The target is a YciI family protein from Kribbella.

Target sequence: MRFLLMLQVSTAVLEKQTEEERTALYAGRREFQQLASEAGELISAQVLADPSTSTVVRGSSGGVPAVLAGESADEFLGGYYLVDVDSRQRAIELADLLPDARIDGHAVEIRPVMFSAAADF

Starting nanobody, numbered sequentially along the chain: QVQLVESGGALVQPGGSLRLSCAASGFTISTAALRWYRQAPGKEREWVAGMLSASGYISYEDSVKGRFTISRDDARNTVYLQMNSLKPEDTAVYYCNVFYRGSYWGQGTQVTVSS

Predicted complex (target, then binder):
């Protein structure tokens, strides 16, 4: 079974972190990746930039897509992990390893993957 | 073949201190995720403290912050929980948990804080 473990992060929490706390957070996330990988359960991991750095493309009535800058947000997706596990309970156990599960204002959202496809070569 | 054995639970007066130990065998704790849980009578097991051993990331449940300290001794392959300023609400069975390619639990050690 595949799940997406999503880092739901708070701008306010991140802005209040000291450099030491920030370094520890990233090191803790990296250790999660090692633990999940050693268990044979990590498929991929992505860390995302702030949503203000994103670009949004939307269709328009004129047939030319609108290209928009992303906006700041109080809470946003900071990254995600694709895991392959035997159960939802195992996905919860993996998510509980992440520092973000223990930071007030952060969370780890676990979403089942309904469909997966890989690029052909 | 992985074993976790907790010890150090006792009866203690409010304001007292205890040090819990969790001796691990069958794996090396220095690359594991280490956790302490507790379960009071009639309640669900709750997380108390955790350490990601390789990074040294440590976190605590709010009610124990500043009173409890998780630590480890790699030479003895042992996890500790130093509990200071103990309160009656800290009364519980304390469990060691380790994540290393799987999740493993000890049998628990009883801590009782009472006059």
């Amino acid at each position: 079974m595949r799940f997406l473990l999503m880092l739901q992060v708070s701008t306010a929490v991140l802005e209040k972190q000291t450099e030491e706390e920030r370094t520890a957070l990233y090191a803790g996330r990296r250790e999660f990746q090692q633990l999940a990988s050693e268990a044979g359960e990590l498929i991929s991991a992505q860390v995302l930039a702030d949503p203000s750095t994103s670009t949004v493309v939307r269709g328009s009535s004129g047939g030319v897509p609108a290209v928009l800058a992303g906006e700041s947000a109080d809470e946003f997706l900071g990254g995600y992990y694709l895991v392959d596990v035997d159960s939802r309970q195992r996905a919860i156990e993996l998510a509980d390893l992440l520092p973000d599960a223990r930071i007030d204002g952060h969370a780890v959202e676990i979403r089942p993957v309904m469909f997966s496809a890989a690029a052909d070569f | 073949q992985v074993q976790l054995v907790e010890s150090g639970g006792a009866l203690v007066q409010p304001g007292g201190s205890l040090r819990l130990s969790c001796a691990a065998s069958g794996f090396t704790i220095s690359t594991a995720a280490l956790r302490w849980y507790r379960q009071a009578p009639g309640k669900e097991r709750e997380w108390v403290a955790g350490m990601l051993s390789a990074s040294g990331y440590i976190s605590y449940e709010d009610s124990v912050k500043g009173r409890f300290t998780i630590s480890r001794d790699d030479a003895r392959n042992t996890v500790y929980l130093q509990m200071n300023s103990l309160k009656p609400e800290d009364t519980a069975v304390y469990y060691c948990n380790v994540f290393y390619r799987g999740s493993y639990w000890g049998q628990g050690t009883q801590v009782t804080v009472s006059s």

All structures and rankings here are computational predictions, and none has been confirmed by experiment.

## Mutant 1: position 52

The first mutant has isoleucine in place of Leu52, a binder CDR2 residue resting against the target's Gly28, Glu31 and Pro99. It ranks far worse than the starting design, and its placement on the target is uncertain. Both side chains are hydrophobic and equal in size, but isoleucine branches nearer the backbone, so shape probably matters here.

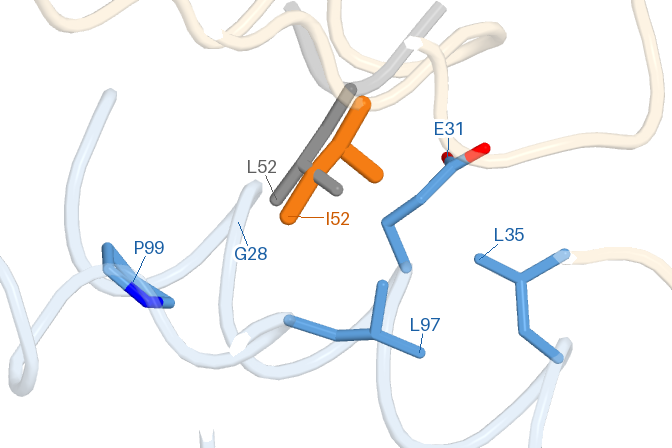
Isoleucine in place of Leu52 near target Gly28, Glu31 and Pro99, with the old side chain gray, the new one orange and target residues blue. In every panel, a dashed line is a polar contact in that particular model; the discussion ignores those that don't recur across predictions.

## Mutant 2: position 55

Asparagine goes in place of Ser55, which touches the target's Ala27 and hydrogen-bonds to its Glu31 through side chain and backbone. The design ranks far worse, with no reliable complex. Asparagine can also donate hydrogen bonds, but its amide may be too long to stand in for the hydroxyl.

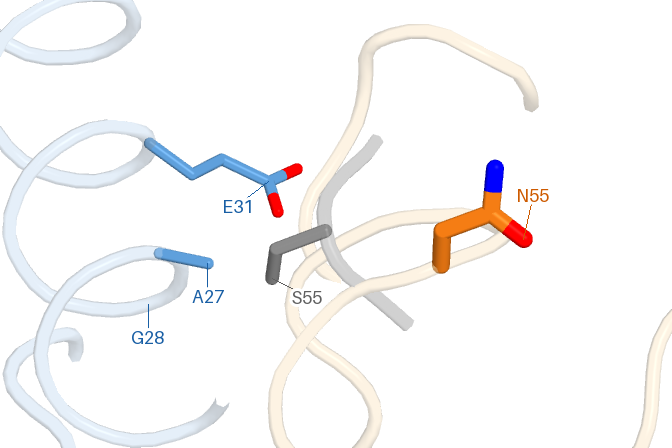
Asparagine in place of Ser55, overlaid on the earlier pose beside target Ala27, Gly28 and Glu31.

## Mutant 3: position 57

Next comes glutamine in place of Tyr57, whose ring lies against the target's Ala24 and Pro99. This too ranks far worse and yields no trustworthy pose. Aromatic rings stack well on proline, and a flexible, polar side chain is probably a poor substitute.

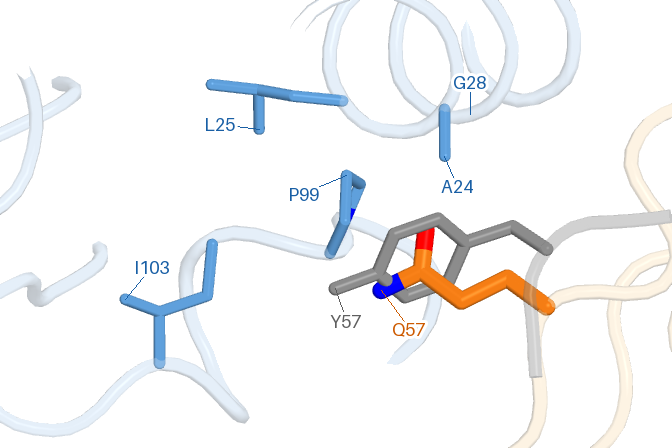
Glutamine in place of Tyr57, near target Ala24, Leu25 and Pro99.

## Mutant 4: position 99

In CDR3, isoleucine goes in place of Phe99, which contacts the target's Arg90, Leu94 and Leu97. The ranking is about the same, so the starting design stays. The binder docks differently, however, with Ile99 against the target's Leu97 and Pro99 and a backbone hydrogen bond to its Arg102. The tie therefore does not show that isoleucine fills the original site equally well.

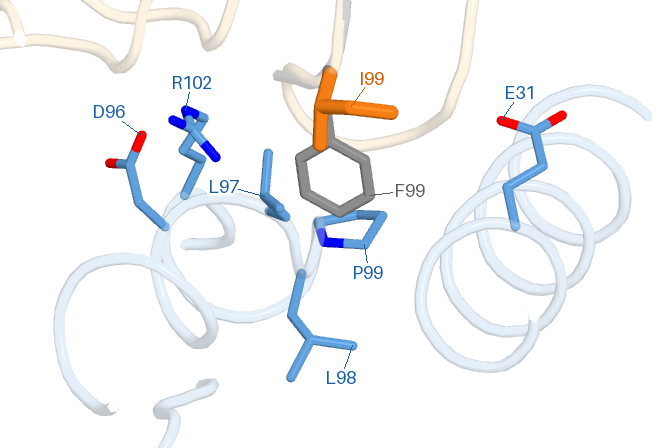
Isoleucine in place of Phe99 near target Leu97, Pro99 and Arg102, with the old binder overlaid on the new pose.

## Mutant 5: position 99

Glycine in place of Phe99 removes the ring that meets the target's Arg90, Leu94 and Leu97. The mutant ranks far worse and cannot be placed with confidence. Glycine offers the leucines no side chain and may also loosen the loop.

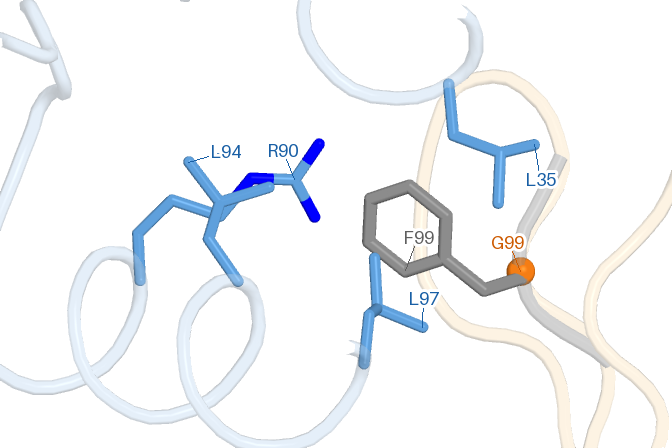
Glycine in place of Phe99, overlaid on the earlier pose beside target Arg90, Leu94 and Leu97.

## Mutant 6: position 57

This swap puts leucine in place of Tyr57, the partner of the target's Ala24 and Pro99. It ranks far worse, leaving the docking in doubt. Since both leucine and glutamine do poorly, the site seems to need the reach or flat face of a ring, beyond simple hydrophobicity.

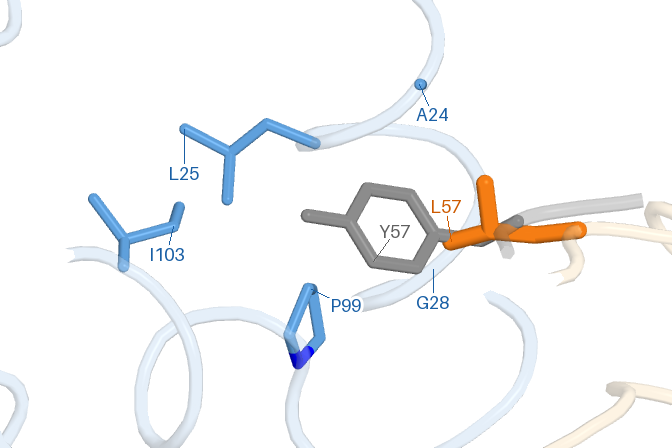
Leucine in place of Tyr57, near target Ala24, Leu25 and Pro99.

## Mutant 7: position 99

Tyrosine in place of Phe99 adds a hydroxyl to the ring beside the target's Arg90, Leu94 and Leu97. It ranks better and becomes the best design so far.

Tyr99 keeps those contacts, also reaches the target's Leu35, Ala36 and Ala39, and hydrogen-bonds to its Glu41. The gain probably comes from matching a nonpolar pocket that has a polar partner at its edge. Elsewhere, binder Trp47 meets target Asp96. Binder Arg35 gains a hydrogen bond to the backbone of target Glu93, but also comes near the like charge of target Arg90.

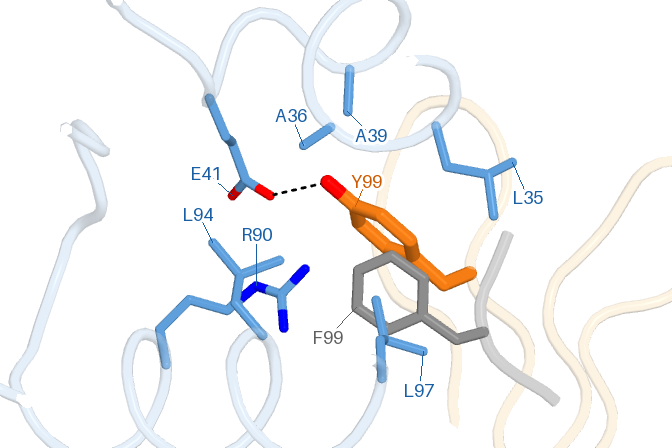
Tyrosine in place of Phe99, among target Leu35, Glu41, Leu94 and Leu97.

## Mutant 8: position 99

Arginine goes in place of Tyr99, which sits among the target's leucines and bonds to its Glu41. Against the best design so far it ranks far worse, and no dependable pose emerges. Arginine could in principle pair with Glu41, but burying a charge among leucines, close to the target's Arg90, is probably too costly.

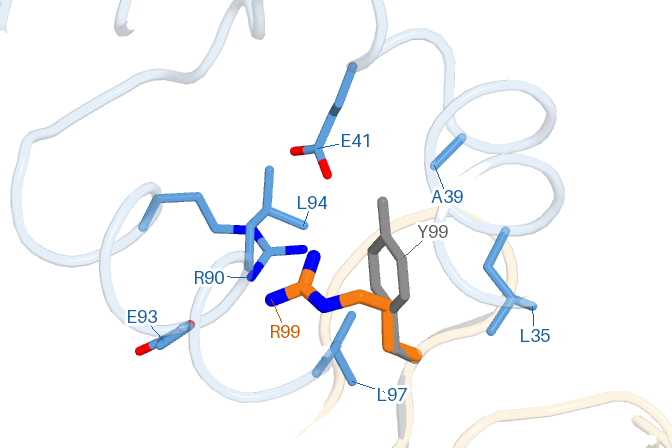
Arginine in place of Tyr99, overlaid on the earlier pose near target Glu41, Arg90 and Leu94.

## Mutant 9: position 54

Here lysine stands in place of Ala54, a CDR2 residue that touches the target's Glu31 and bonds to it through the backbone. The ranking is essentially unchanged, and the swap is not kept. Lys54 makes the same contacts as alanine, while binder Trp105 now meets target Glu93. The position evidently has room for a long side chain, but this one finds no new partner.

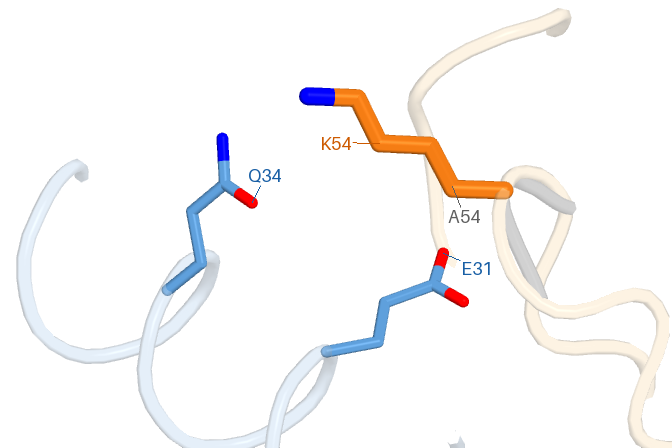
Lysine in place of Ala54, beside target Glu31 and Gln34.

## Mutant 10: position 100

Phenylalanine in place of Tyr100 alters a CDR3 residue that only grazes the target's Leu35 and Glu38. The mutant ranks about level with the best design so far and is set aside. Phe100 makes equally faint contact, suggesting that the hydroxyl contributes little here.

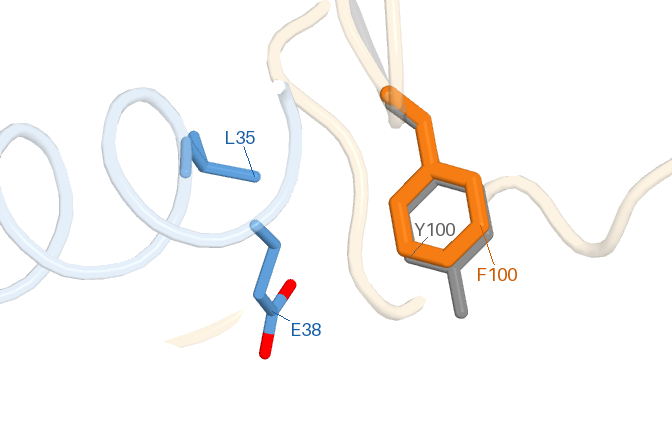
Phenylalanine in place of Tyr100, near target Leu35 and Glu38.

## Mutant 11: position 52

Histidine goes in place of Leu52, which now lies against the target's Gly28 and Glu31. The result ranks far worse, with no convincing docked structure. Glycine's lack of a side chain lets a partner nestle close to the helix, and leucine may fit there in a way that neither a polar ring nor isoleucine can.

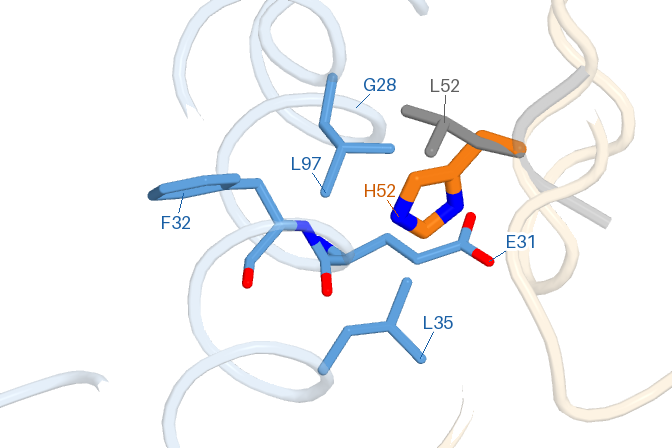
Histidine in place of Leu52, overlaid on the earlier pose near target Gly28, Glu31 and Leu35.

## Mutant 12: position 57

Proline in place of Tyr57 replaces the aromatic ring that covers the target's Ala24 and Pro99. This mutant ranks far worse, and its pose is unreliable. Like glutamine and leucine, proline lacks a broad aromatic face, and it may distort the backbone as well.

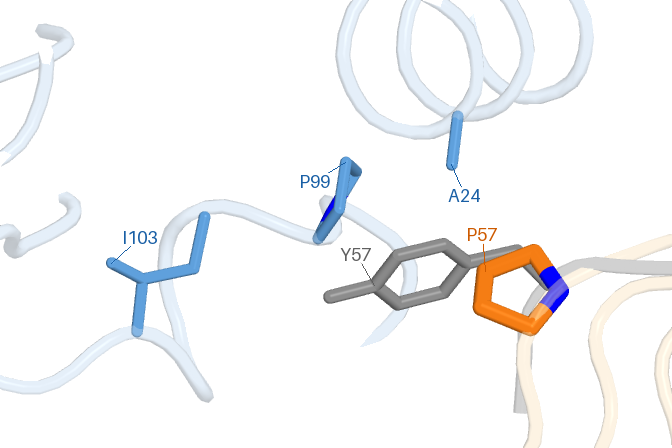
Proline in place of Tyr57, near target Ala24, Pro99 and Ile103.

## Mutant 13: position 54

This mutant carries arginine in place of Ala54, whose only partner is the target's Glu31. It ranks better and takes over as the best design so far, alongside Tyr99.

Arg54 retains the Glu31 contacts and extends along the target helix, touching Leu35, hydrogen-bonding to Gln34 and forming a salt bridge with Glu38. Lysine brought the same charge without a gain, so the advantage probably lies in arginine's longer reach and its guanidinium group, which can serve several partners at once.

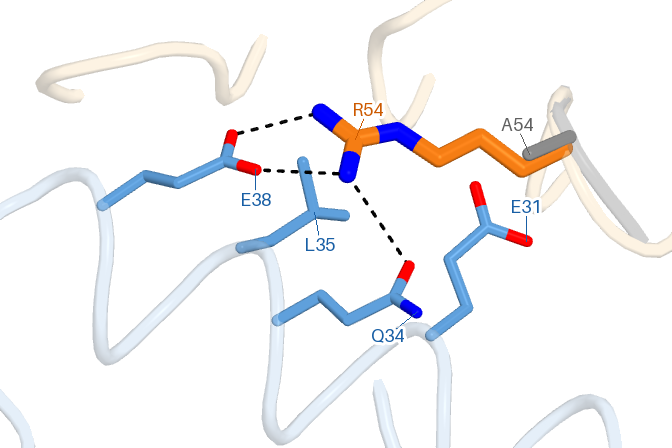
Arginine in place of Ala54, beside target Glu31, Gln34, Leu35 and Glu38.

## Mutant 14: position 99

Methionine goes in place of Tyr99, which contacts the target's Leu35, Ala36, Ala39, Leu94 and Leu97 and bonds to its Glu41. The design ranks far worse. Met99 still meets those leucines and touches target Arg90, but loses the alanines and the hydrogen bond. Binder Arg54 also loses contact with target Leu35. A flexible nonpolar chain apparently supplies only part of what tyrosine does.

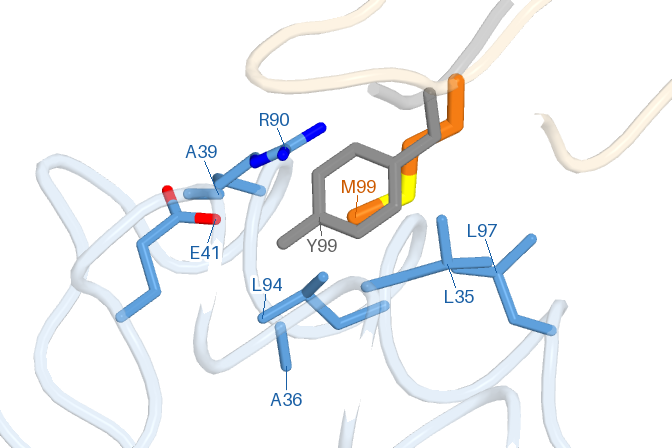
Methionine in place of Tyr99, among target Leu35, Glu41, Leu94 and Leu97.

## Mutant 15: position 55

Proline in place of Ser55 changes a residue that touches the target's Ala27 and hydrogen-bonds to its Glu31. It ranks far worse, and the complex is no longer predicted with confidence. Proline has neither a hydroxyl nor a backbone NH to offer the glutamate. Together with the asparagine result, this suggests a need for a small hydrogen-bond donor.

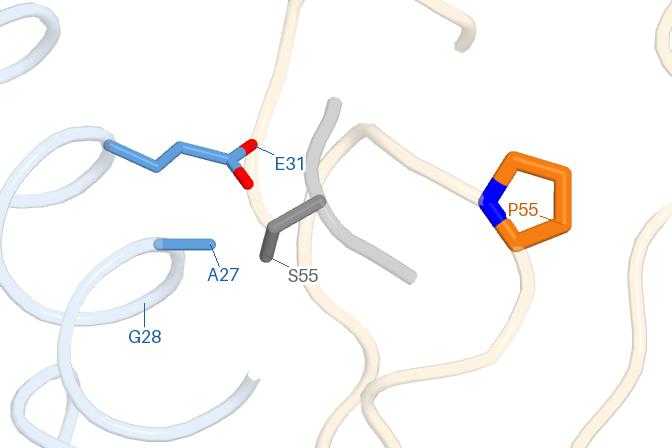
Proline in place of Ser55, overlaid on the earlier pose beside target Ala27, Gly28 and Glu31.

## Mutant 16: position 99

Isoleucine now goes in place of Tyr99, which spans the target's leucine-lined pocket to Glu41. The mutant ranks worse. Ile99 touches only target Leu97. Binder Arg35 trades its bond to target Glu93 for a salt bridge with Asp96, and binder Arg54 shifts its packing from target Leu35 to Gln34.

Isoleucine is probably too short to fill the pocket, and its earlier tie was against phenylalanine, in a changed pose. The contacts do not explain why it falls less than methionine.

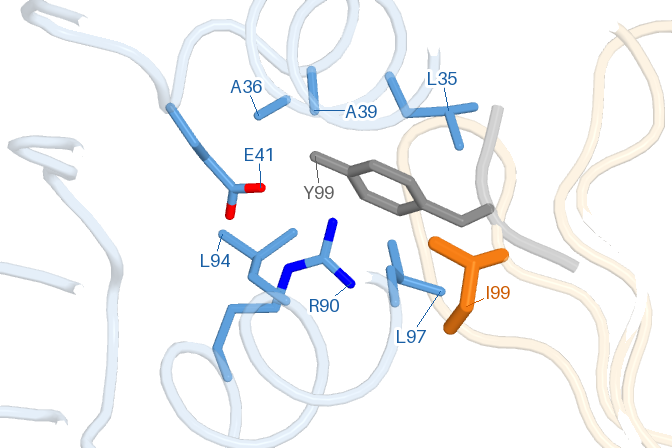
Isoleucine in place of Tyr99, near target Leu35, Glu41 and Leu97.

## Mutant 17: position 101

Tyrosine goes in place of Arg101, a CDR3 residue that brushes the target's Glu38 and Ala39. The ranking holds roughly steady, so arginine stays. Tyr101 lies against Glu38, but this peripheral contact seems to add little.

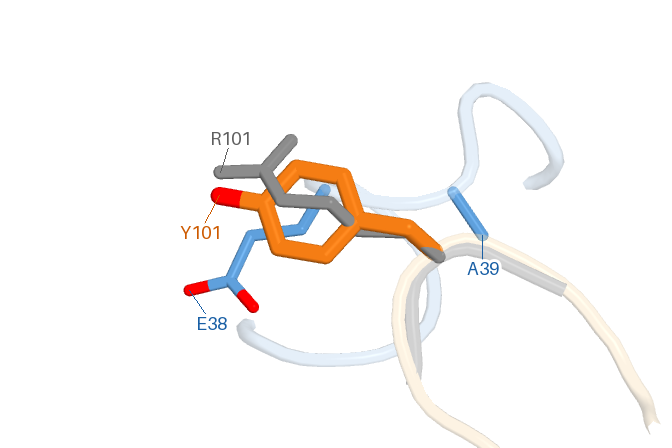
Tyrosine in place of Arg101, beside target Glu38 and Ala39.

## Mutant 18: position 35

Valine goes in place of the binder's Arg35, a CDR1 residue that touches the target's Leu97 and hydrogen-bonds to the backbone of its Glu93. The mutant ranks better and is kept.

Val35 itself makes only faint contact with Leu97, but other binder residues gain: Ala33 meets target Leu97, Tyr37 rests against Asp96, and Arg45 forms a salt bridge with Glu93. Removing a bulky side chain probably lets these neighbors settle closer. It may also relieve the repulsion with target Arg90 suggested in mutant 7.

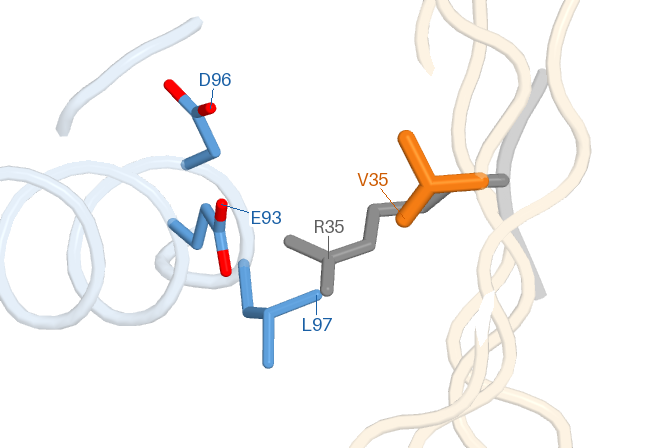
Valine in place of Arg35, near target Glu93, Asp96 and Leu97.

## The final design

The best design overall combines Val35, Arg54 and Tyr99. It ranks far better than the start, and its interface is predicted with confidence.

Final sequence: QVQLVESGGALVQPGGSLRLSCAASGFTISTAALVWYRQAPGKEREWVAGMLSRSGYISYEDSVKGRFTISRDDARNTVYLQMNSLKPEDTAVYYCNVYYRGSYWGQGTQVTVSS

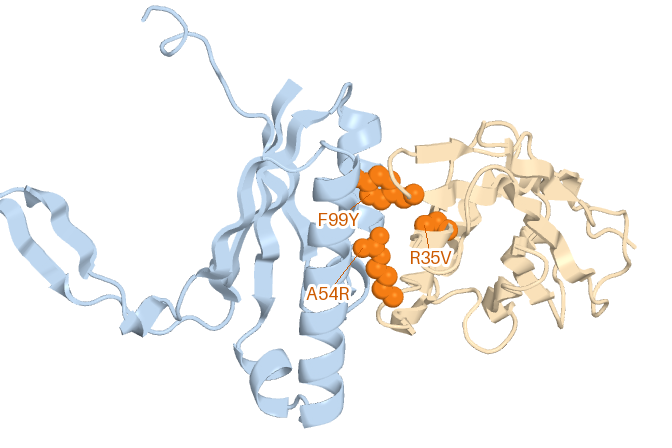
The final complex, with the target pale blue, the binder pale orange and the side chains that differ from the start as orange spheres.

## What this target wants

The predictions favor a CDR2 closely fitted to the target helix around Glu31, which accepts backbone hydrogen bonds from binder positions 53 to 55. They favor leucine at 52 against target Gly28, a small serine at 55, and tyrosine at 57 over target Ala24 and Pro99. Every swap tried at 52, 55 and 57 ranks far worse, even the conservative ones. At 54, arginine is preferred, reaching target Gln34 and Glu38.

At binder position 99, the predictions favor tyrosine, with its ring among the target's Leu35, Leu94 and Leu97 and its hydroxyl bonded to Glu41. Glycine, arginine and aliphatic side chains are best avoided there.

At binder position 35, small, nonpolar valine is favored over arginine. Framework residues Tyr37, Arg45, Trp47 and Trp105 then engage the target's Glu93, Asp96 and Arg102, though these framework positions are untested. The swaps tried at binder positions 100 and 101 make little difference, so predicted binding appears to rest mainly on CDR2, Tyr99 and an uncrowded surface around position 35.